# Reading a nanobody interface on a Rhodococcus DUF7352 domain

What are we trying to hold? The target is a DUF7352 domain-containing protein from Rhodococcus, and the chain shown may be one domain of it.

Target sequence: MHGPAAPVPAIHTSDYGIGDRAVRTRTIHRVNFEITDTVTVDLPTGARLLHVAPCRQHPDRRIDLWYECRVGVPARPHTLHVEGTGHPIVDDALYVGTVVASNGLVWHVYLDARLAQEVVLP

Where does the binder sit? It lies across strand residues such as T38, H81, V82, E83 and L105 to W107, and across loops carrying I35, T36, D37, H87, P88, V90, D91, D112 and R114. So the surface mixes greasy patches (I35, V82, W107) with acids (D37, E83, D112) and one nearby base, R114.

The binder is a nanobody, a single antibody domain that reaches its target mostly through three loops, CDR1 to CDR3, carried on a framework. Residues are counted straight along each chain, not by an antibody numbering scheme.

Starting binder: EVQLVESGGGLVQPGGSLRLSCVGSGRISDYFATGWYRQAPGQEPEFLARIGRRGVTRYADSVKGRFTISRDLAKSTVYLQMDYLKPEDTAVYYCNALDFETQRGAWGQGTQVTVSS

This is the structural model for those sequences.
């Protein structure tokens, strides 16, 4: 006599654990920042940076950054640098993307590398 | 258009201090980011410090705690105070400015800093 049938143990992907083989809930969010030399944005740890574009509401002065993250992960401050074409880039910065603002100026967004390992670059 | 002129370089003993100035011929407004770079012979230029909108500053790790960037917008001048100088700080020092309203920028001609006994 045995109780209710337990699932038969098997060698298949559902046995590998959540972090390695399970689909996790992810969402896409946006942060917005001014076109200036250095800005701070809040990003969840492990966020995957997707794209930068001119801000829909202020396309000559602000940038939108989209990212994908896990639900419920708290945000931490990150430093971004905005650089002009042909001008020097601060050291220890990693490329995120390029924006053509509505006034025709071209800006390049970089992530300060001191915290870059907390996020995934595009 | 903005033209930049550096001054204040020279020969100094290890452990000494220098203050570099970068004077702009045009107006340097709050929409400018200004900064200091250096280059030793045979090396790529190295970022040192930048000061931008509302006085926000950034320093390279190699100089943090020893160098201080500041500015006086009324005088169109940016400063680099360099303390506890080491022989490794020997280089030509350049200032740079970028106007975030127009994306116009400028470099100075450079000023030599030599740290030697």
């Amino acid at each position: 006599m045995h109780g209710p049938a337990a699932p038969v143990p098997a060698i298949h992907t559902s046995d590998y654990g959540i972090g390695d083989r399970a689909v996790r809930t992810r969402t896409i969010h946006r942060v917005n920042f001014e076109i200036t030399d250095t800005v701070t944005v809040d990003l969840p740890t492990g966020a995957r940076l997707l794209h930068v574009a001119p801000c829909r509401q202020h396309p000559d002065r602000r940038i939108d950054l989209w990212y994908e993250c896990r639900v419920g992960v708290p945000a931490r401050p990150h430093t971004l640098h905005v650089e002009g074409t042909g001008h020097p880039i601060v050291d220890d910065a990693l490329y995120v993307g390029t924006v053509v603002a509505s006034n025709g100026l071209v800006w390049h967004v970089y992530l300060d590398a001191r915290l870059a390992q907390e996020v995934v670059l595009p | 258009e903005v033209q930049l002129v550096e001054s204040g370089g020279g020969l100094v003993q290890p452990g000494g201090s220098l203050r570099l100035s970068c004077v702009g011929s045009g107006r340097i407004s709050d929409y400018f980011a200004t900064g200091w770079y250096r280059q030793a012979p045979g090396q790529e230029p190295e970022f040192l410090a930048r000061i931008g909108r509302r006085g926000v500053t950034r320093y390279a790790d190699s100089v943090k705690g020893r160098f201080t960037i500041s500015r006086d917008l009324a005088k169109s001048t940016v400063y680099l105070q360099m303390d506890y100088l080491k022989p490794e700080d020997t280089a030509v020092y350049y200032c740079n400015a970028l106007d975030f309203e127009t994306q116009r920028g400028a470099w100075g001609q450079g000023t030599q800093v030599t740290v030697s006994s």

Every structure here is a computed model, and whether a substitution helps or harms binding is likewise a computer's forecast that no experiment has checked.

At each step we alter the incumbent, the best design so far, and ask what follows. A substitution is kept only if the new design is predicted to be better.

## 1. F to Y at position 32

F32 sits in the binder's CDR1 and has no steady contact with the target in the starting model. Tyrosine keeps the ring and adds a hydroxyl. Could I trouble you to say whether F to Y at position 32 makes this a better or a worse binder?

A much worse binder, by prediction. The model no longer places the complex reliably, so there are no new contacts to read. Nor do the old ones explain the size of the drop, since F32 was touching nothing firmly. The incumbent keeps F32.

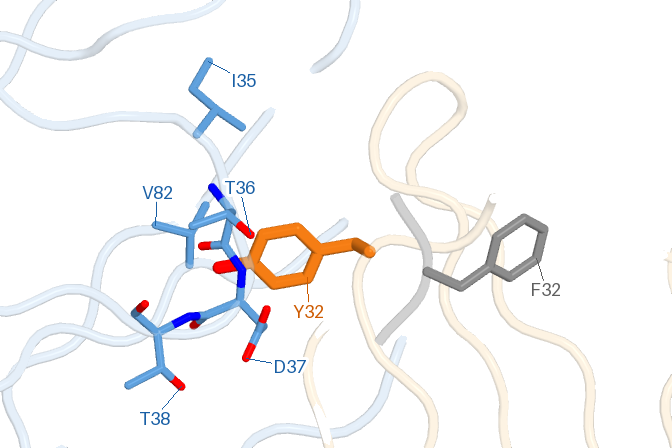
F to Y at binder position 32, with the old side chain in gray, the new one in orange and target residues I35, T36, D37, T38 and V82 in blue, laid onto the earlier pose. The close-ups each come from a single predicted structure, whose polar contacts are dashed; the text counts only contacts that most of the models share.

## 2. E to S at position 101

E101, in the binder's CDR3, only grazes the target's L105. Serine is smaller and uncharged. If it isn't too much trouble, is E to S at position 101 likely to hurt the interaction with the target?

No, the interaction is predicted to stay about the same. S101 grazes L105 just as E101 did. A few contacts fade elsewhere: binder F47 leaves D91, and F100 leaves V82. A side chain that does little at the interface can probably be exchanged at little cost. With no predicted gain, the substitution is not adopted.

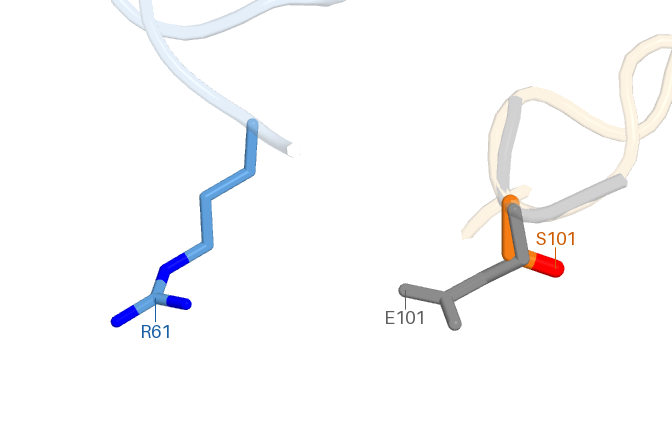
E to S at binder position 101, shown near target residue R61.

## 3. F to L at position 100, E to G at 101 and Q to G at 103

All three residues are in CDR3. F100 packs against the target's I35, T36, D37, V82 and W107. E101 grazes L105. Q103 packs on G84, L105 and W107, its side chain hydrogen-bonds to the backbone of V106, and its own backbone bonds to H87. I'm planning to introduce all three substitutions at once. What happens to binding?

Binding is predicted to decrease sharply, and the model finds no dependable placement. Glycine has no side chain with which to replace glutamine's contacts, which may contribute, but three changes made together cannot be ranked by blame. The incumbent stands.

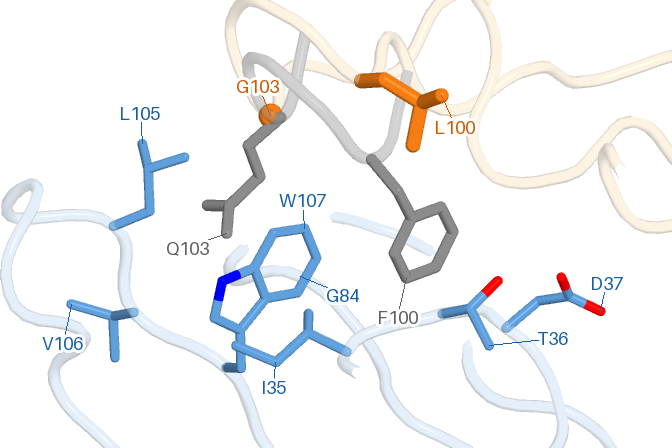
F to L at binder position 100 and Q to G at 103, laid onto the earlier pose, with target residues I35, T36, D37, G84, L105, V106 and W107.

## 4. R to F at position 58

R58, in CDR2, is busy. It hydrogen-bonds to the target's H81 and to the backbone of D91, packs on H81 and V90, and forms a salt bridge with D112, though it also lies near the like-charged R114. Could you kindly advise me whether R to F at position 58 weakens or strengthens the binder's grip?

It weakens the grip greatly, according to the prediction, and the pose becomes unreliable. Phenylalanine can pack, but it cannot carry the positive charge that paired with D112, and in this incumbent that loss is a plausible cause. R58 stays.

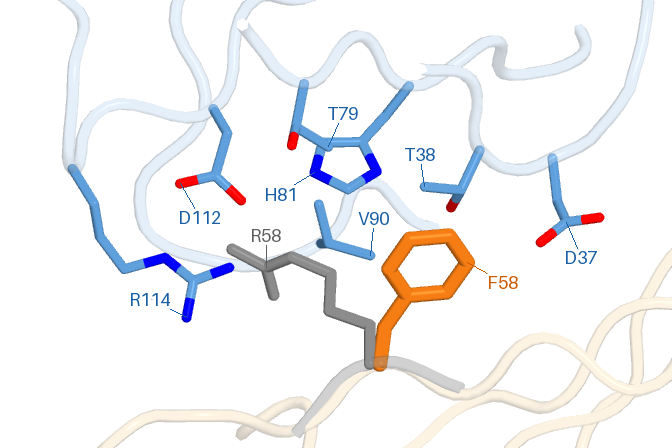
R to F at binder position 58, laid onto the earlier pose, with target residues D37, T38, T79, H81, V90, D112 and R114.

## 5. F to D at position 100

F100 packs on the target's I35, T36, D37, V82 and W107. Aspartate is smaller and negatively charged. Does F to D at position 100 turn the incumbent into a better or a worse binder?

A far worse one, the model predicts, with no trustworthy pose to inspect. In this incumbent, an acid probably cannot stand in for the ring's broad packing. F100 remains.

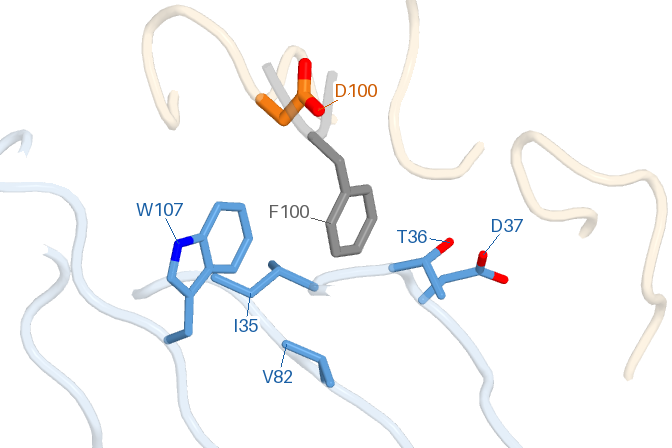
F to D at binder position 100, with target residues I35, T36, D37, V82 and W107.

## 6. F to A at position 100

The same ring is in question, with the same five target neighbors. Alanine cuts the side chain back to a single methyl group and brings no charge. Is F to A at position 100 likely to hurt the interaction?

Yes, it is predicted to hurt badly, and again the complex has no reliable placement. The likely reason is size: alanine is too small to cover what phenylalanine covered. The incumbent is unchanged.

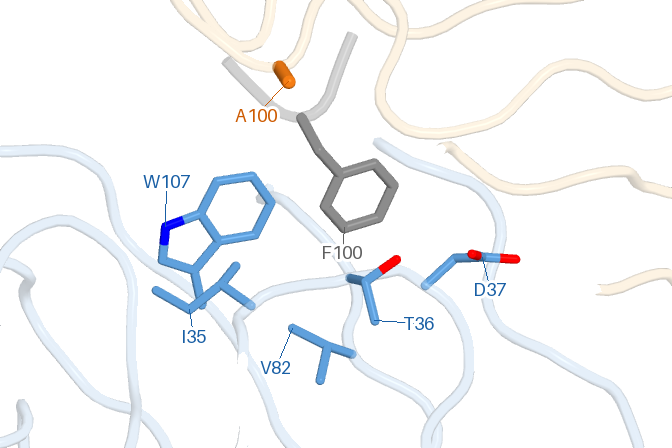
F to A at binder position 100, with target residues I35, T36, D37, V82 and W107.

## 7. Q to V at position 103 and R to S at position 104

In CDR3, Q103 packs on the target's G84, L105 and W107, while its side chain bonds to the backbone of V106 and its backbone bonds to H87. Its neighbor R104 only brushes H87. Suppose we introduce Q to V at position 103 together with R to S at position 104. What happens to binding?

Binding is expected to fall steeply, and no clear pose emerges. Valine cannot make glutamine's side-chain hydrogen bond to V106, which may matter here, but the pair was not separated. Neither substitution is kept.

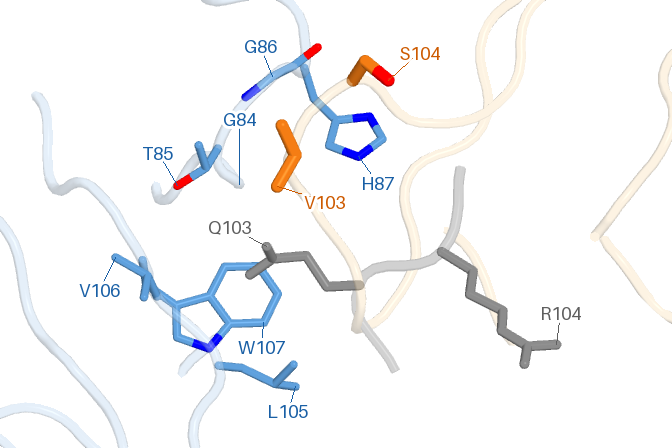
Q to V at binder position 103 and R to S at 104, laid onto the earlier pose, with target residues G84, T85, G86, H87, L105, V106 and W107.

## 8. N to F at position 96, F to M at 100 and Q to I at 103

N96 packs on the target's P88. F100 packs on I35, T36, D37, V82 and W107, and Q103 holds G84, H87 and L105 to W107 as before. Do these three CDR3 substitutions together weaken or strengthen the grip?

They weaken it severely in the prediction, leaving no dependable pose. Methionine is greasy but not aromatic, and isoleucine cannot hydrogen-bond through its side chain. Either loss could contribute, as could the change at 96, so the cause stays open. The incumbent holds.

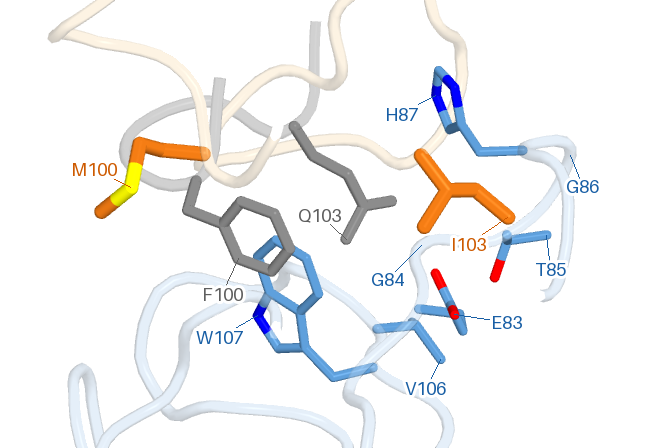
F to M at binder position 100 and Q to I at 103, laid onto the earlier pose, with target residues E83, G84, T85, G86, H87, V106 and W107.

## 9. R to T at position 50 and Y to F at position 59

Both belong to CDR2. R50 forms a salt bridge with the target's E83, hydrogen-bonds to T38, H81 and the backbone of D37, and packs on D37. Y59 just touches R114. With R to T at position 50 and Y to F at position 59, do we get a better or a worse binder?

A much worse binder is predicted, without a settled pose. Threonine is neutral, so the charge facing E83 is gone, a likely contributor. The part played by Y59 remains unknown. Both old residues stay.

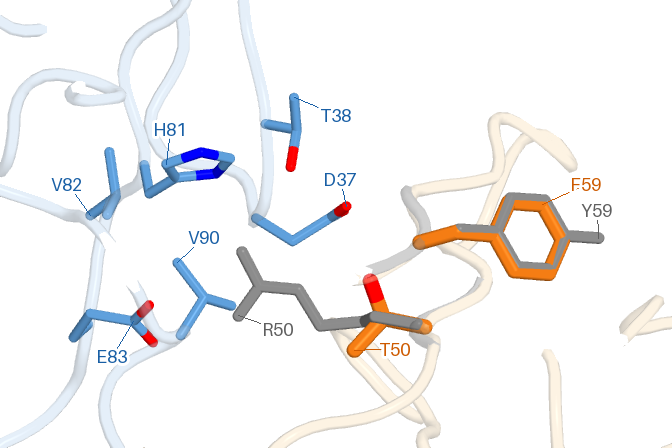
R to T at binder position 50 and Y to F at 59, laid onto the earlier pose, with target residues D37, T38, H81, V82, E83 and V90.

## 10. F to L at position 100

Here leucine replaces F100 alone, against the target's I35, T36, D37, V82 and W107. It is greasy, but has no ring. Should we expect F to L at position 100 to hurt the interaction?

Yes, it likely hurts it a great deal, and the model cannot place the complex with any certainty. Greasiness alone seems insufficient; this incumbent appears to need the aromatic ring. F100 is retained.

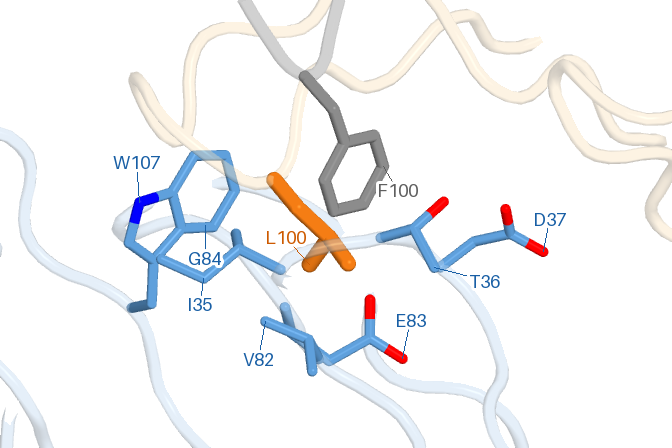
F to L at binder position 100, laid onto the earlier pose, with target residues I35, T36, D37, V82, E83, G84 and W107.

## 11. R to N at position 54 and L to F at position 98

R54, in CDR2, has no steady contact with the target. L98, in CDR3, packs on H87. Now we introduce R to N at position 54 and L to F at position 98. What happens to binding?

Binding is predicted to increase. N54 packs on T36 and hydrogen-bonds to it and to the backbone of T38, while F98 packs on both H87 and P88. The pose shifts, and binder F32 now packs on I35, T36 and D37. In exchange, F47 leaves D91 and R58 gives up its bond to the backbone there. The larger, aromatic F98 probably covers more of the surface, though the two changes cannot be credited separately. Both are carried forward.

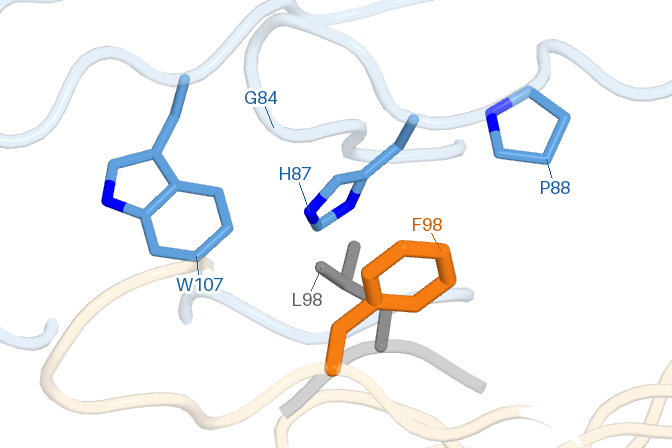
L to F at binder position 98, with target residues G84, H87, P88 and W107.

## 12. F to L at position 100, E to R at 101 and Q to G at 103

In the new incumbent, F100 packs on the target's I35 and W107, and E101 forms a salt bridge with R61. Q103 packs on L105 and W107, with its hydrogen bonds to H87 and V106 intact. Does this trio weaken or strengthen the grip?

The grip is predicted to weaken drastically, and no firm pose is found. E to R reverses the charge facing R61, so attraction would become repulsion, one possible factor among three. None of the substitutions is adopted.

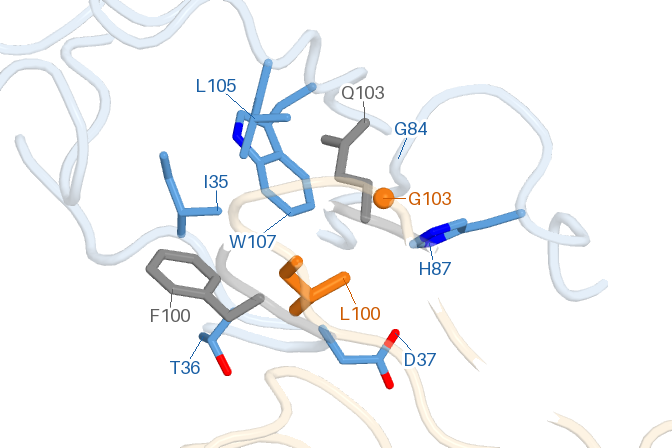
F to L at binder position 100 and Q to G at 103, laid onto the earlier pose, with target residues I35, T36, D37, G84, H87, L105 and W107.

## 13. F to Y at position 32 and A to N at position 33

F32 now packs on the target's I35, T36, D37, V82, H87 and W107, and its neighbor A33 packs on D37. Would F to Y at position 32 plus A to N at position 33 give a better or a worse binder?

A far worse binder, in the model's estimate, with no pose worth reading. Both newcomers add polar groups where the old side chains were nonpolar, which may suit this patch poorly. Which one does more damage is not shown. F32 and A33 stay.

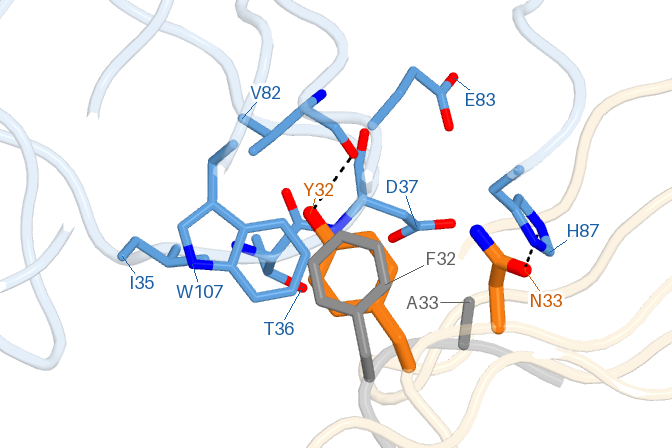
F to Y at binder position 32 and A to N at 33, with target residues I35, T36, D37, V82, E83, H87 and W107.

## 14. F to M at position 98 and Q to W at position 103

F98 packs on the target's H87 and P88. Q103 packs on L105 and W107, bonding to H87 through its backbone and to the backbone of V106 through its side chain. Are F to M at position 98 and Q to W at position 103 likely to hurt the interaction?

Yes, severely, by prediction, and the binder's placement is lost. Tryptophan is much bulkier than glutamine and may not fit, but methionine also removes a ring, so the blame is shared or unknown. The incumbent continues.

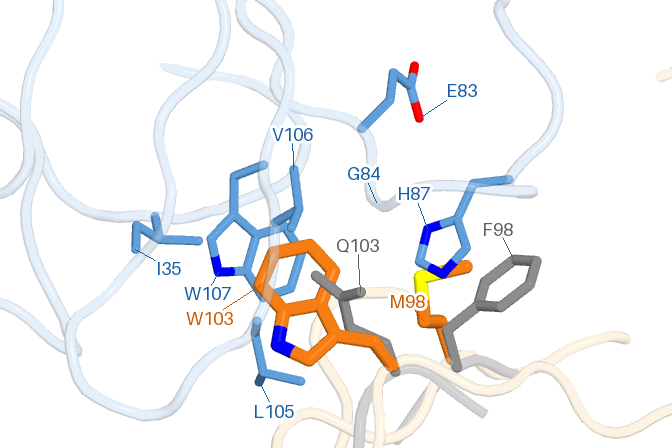
Q to W at binder position 103 and F to M at 98, laid onto the earlier pose, with target residues I35, E83, G84, H87, L105, V106 and W107.

## 15. R to K at position 50, R to F at 58 and E to S at 101

R50 and R58 both form salt bridges with the target's D37 and E83. R50 also bonds to the backbone of P88, while R58 bonds to H81 and packs on H81 and V90. E101 pairs with R61. If we introduce all three substitutions, what happens to binding?

Binding is predicted to increase. K50 keeps the salt bridges to D37 and E83, bonds to T38 and H81, and packs on D37 and V90. F58 spreads over T38, T79, H81, D112 and R114, while S101 merely grazes L105. The pose shifts again, and F32 lets go of I35, T36 and D37. Perhaps one positive charge at 50 is enough for the acids, freeing 58 to pack. R to F at 58 fared badly by itself in the starting design, so context matters, and the three shares cannot be separated. All are kept.

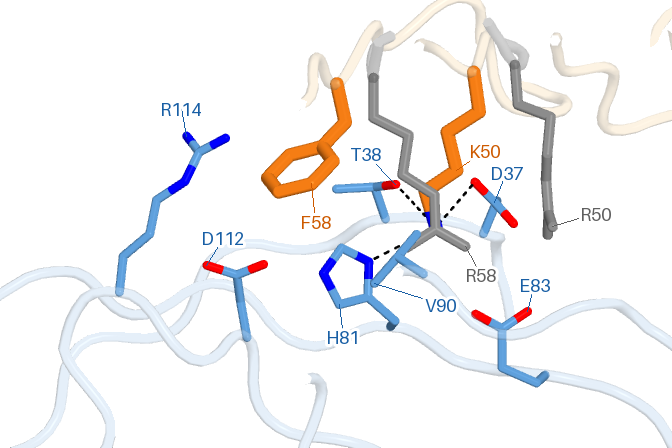
R to F at binder position 58 and R to K at 50, with target residues D37, T38, H81, E83, V90, D112 and R114.

## 16. A to N at position 33

A33 packs on the target's D37. Asparagine is larger and polar. Does A to N at position 33, on its own, weaken or strengthen the grip?

It is predicted to weaken the grip greatly, with no reliable pose. The spot beside D37 probably favors a small side chain. A33 stays.

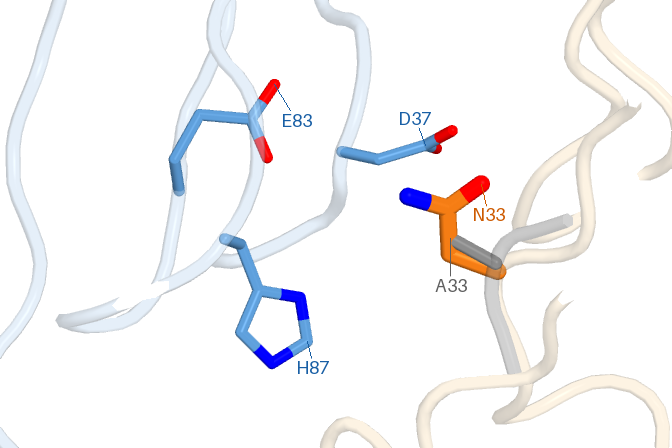
A to N at binder position 33, with target residues D37, E83 and H87.

## 17. F to D at position 100

In the current incumbent, F100 packs on the target's I35, T36, D37, H87 and W107. Does F to D at position 100 make this a better or a worse binder?

A better one, the model predicts. D100 touches only W107, but F32 returns to pack on I35, T36 and D37. There are losses too: R53 gives up its salt bridge with E34, and Q103 no longer packs on W107. The likely reading is that F32 takes over much of the patch F100 used to cover. The same substitution looked harmful in the starting design, whose F32 had no steady contact. D100 is carried forward.

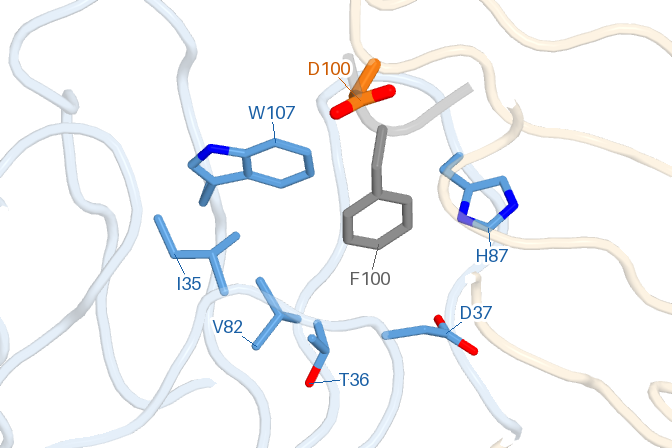
F to D at binder position 100, with target residues I35, T36, D37, V82, H87 and W107.

## 18. A to N at position 33

With D100 in place, A33 still packs on the target's D37. Is A to N at position 33 likely to hurt the interaction in this setting?

Yes, it is expected to hurt it badly, and the model again offers no sound pose. As before, a larger polar side chain seems unwelcome beside D37. A33 is retained.

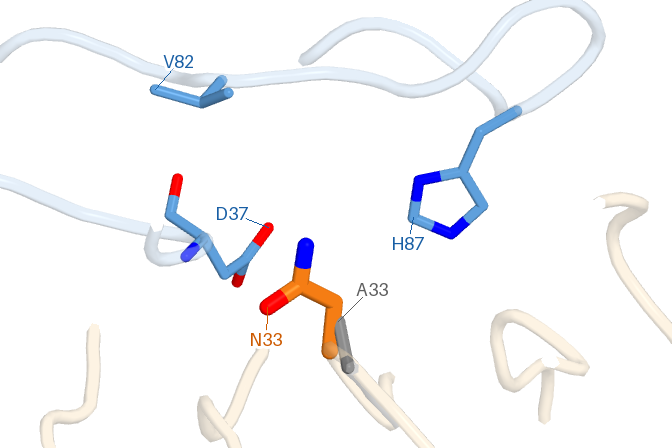
A to N at binder position 33, laid onto the earlier pose, with target residues D37, V82 and H87.

## The design we end with

The overall best is the incumbent from step 17. It carries K50, N54, F58, F98, D100 and S101, and is predicted to bind far better than the start, through an interface modeled with moderate confidence.

Final binder: EVQLVESGGGLVQPGGSLRLSCVGSGRISDYFATGWYRQAPGQEPEFLAKIGRNGVTFYADSVKGRFTISRDLAKSTVYLQMDYLKPEDTAVYYCNAFDDSTQRGAWGQGTQVTVSS

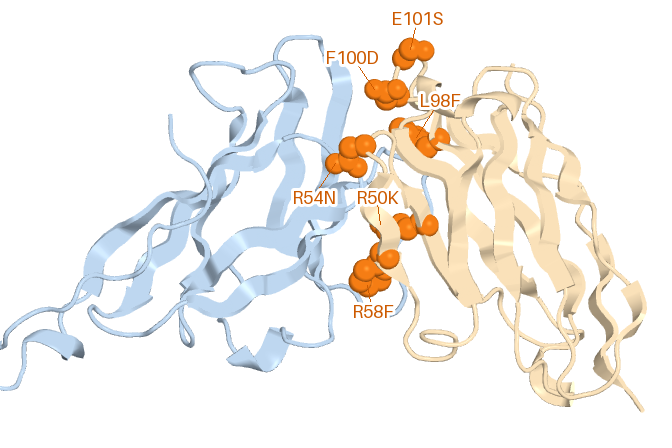
The whole final complex, with the target in pale blue, the binder in pale orange and the side chains that differ from the start as orange spheres.

## What this target wants from a binder

Which positions carry the interface? In the final model, F32 covers the target's I35, T36, D37, V82 and W107. The predictions favor phenylalanine there; tyrosine fails alone and beside a second change. Next to it, position 33 should stay small, since asparagine fails in every setting tried.

Where does charge belong? Position 50 favors a positive side chain facing D37 and E83. Lysine appears in a winning combination, while neutral threonine appears in a losing one. With K50 present, an aromatic residue at 58 can pack across T38, T79, H81, V90, D112 and R114. Without that partner, in the starting design, it is predicted to fail.

What of CDR3? Phenylalanine at 98 looks favorable against G84, H87 and W107, and asparagine at 54 sits well by T36, though these two arrived together. Position 100 depends on its surroundings: the starting design needs phenylalanine, while the later one prefers aspartate, with F32 covering the greasy patch. Position 101 tolerates serine. Glutamine at 103 is best left alone, because every design that replaces it is predicted to do much worse, though it was never changed by itself.

What should be avoided, then? The predictions warn against bulk or added polarity at 32 and 33, loss of positive charge at 50, and judging position 58 or 100 without asking what its neighbors are doing.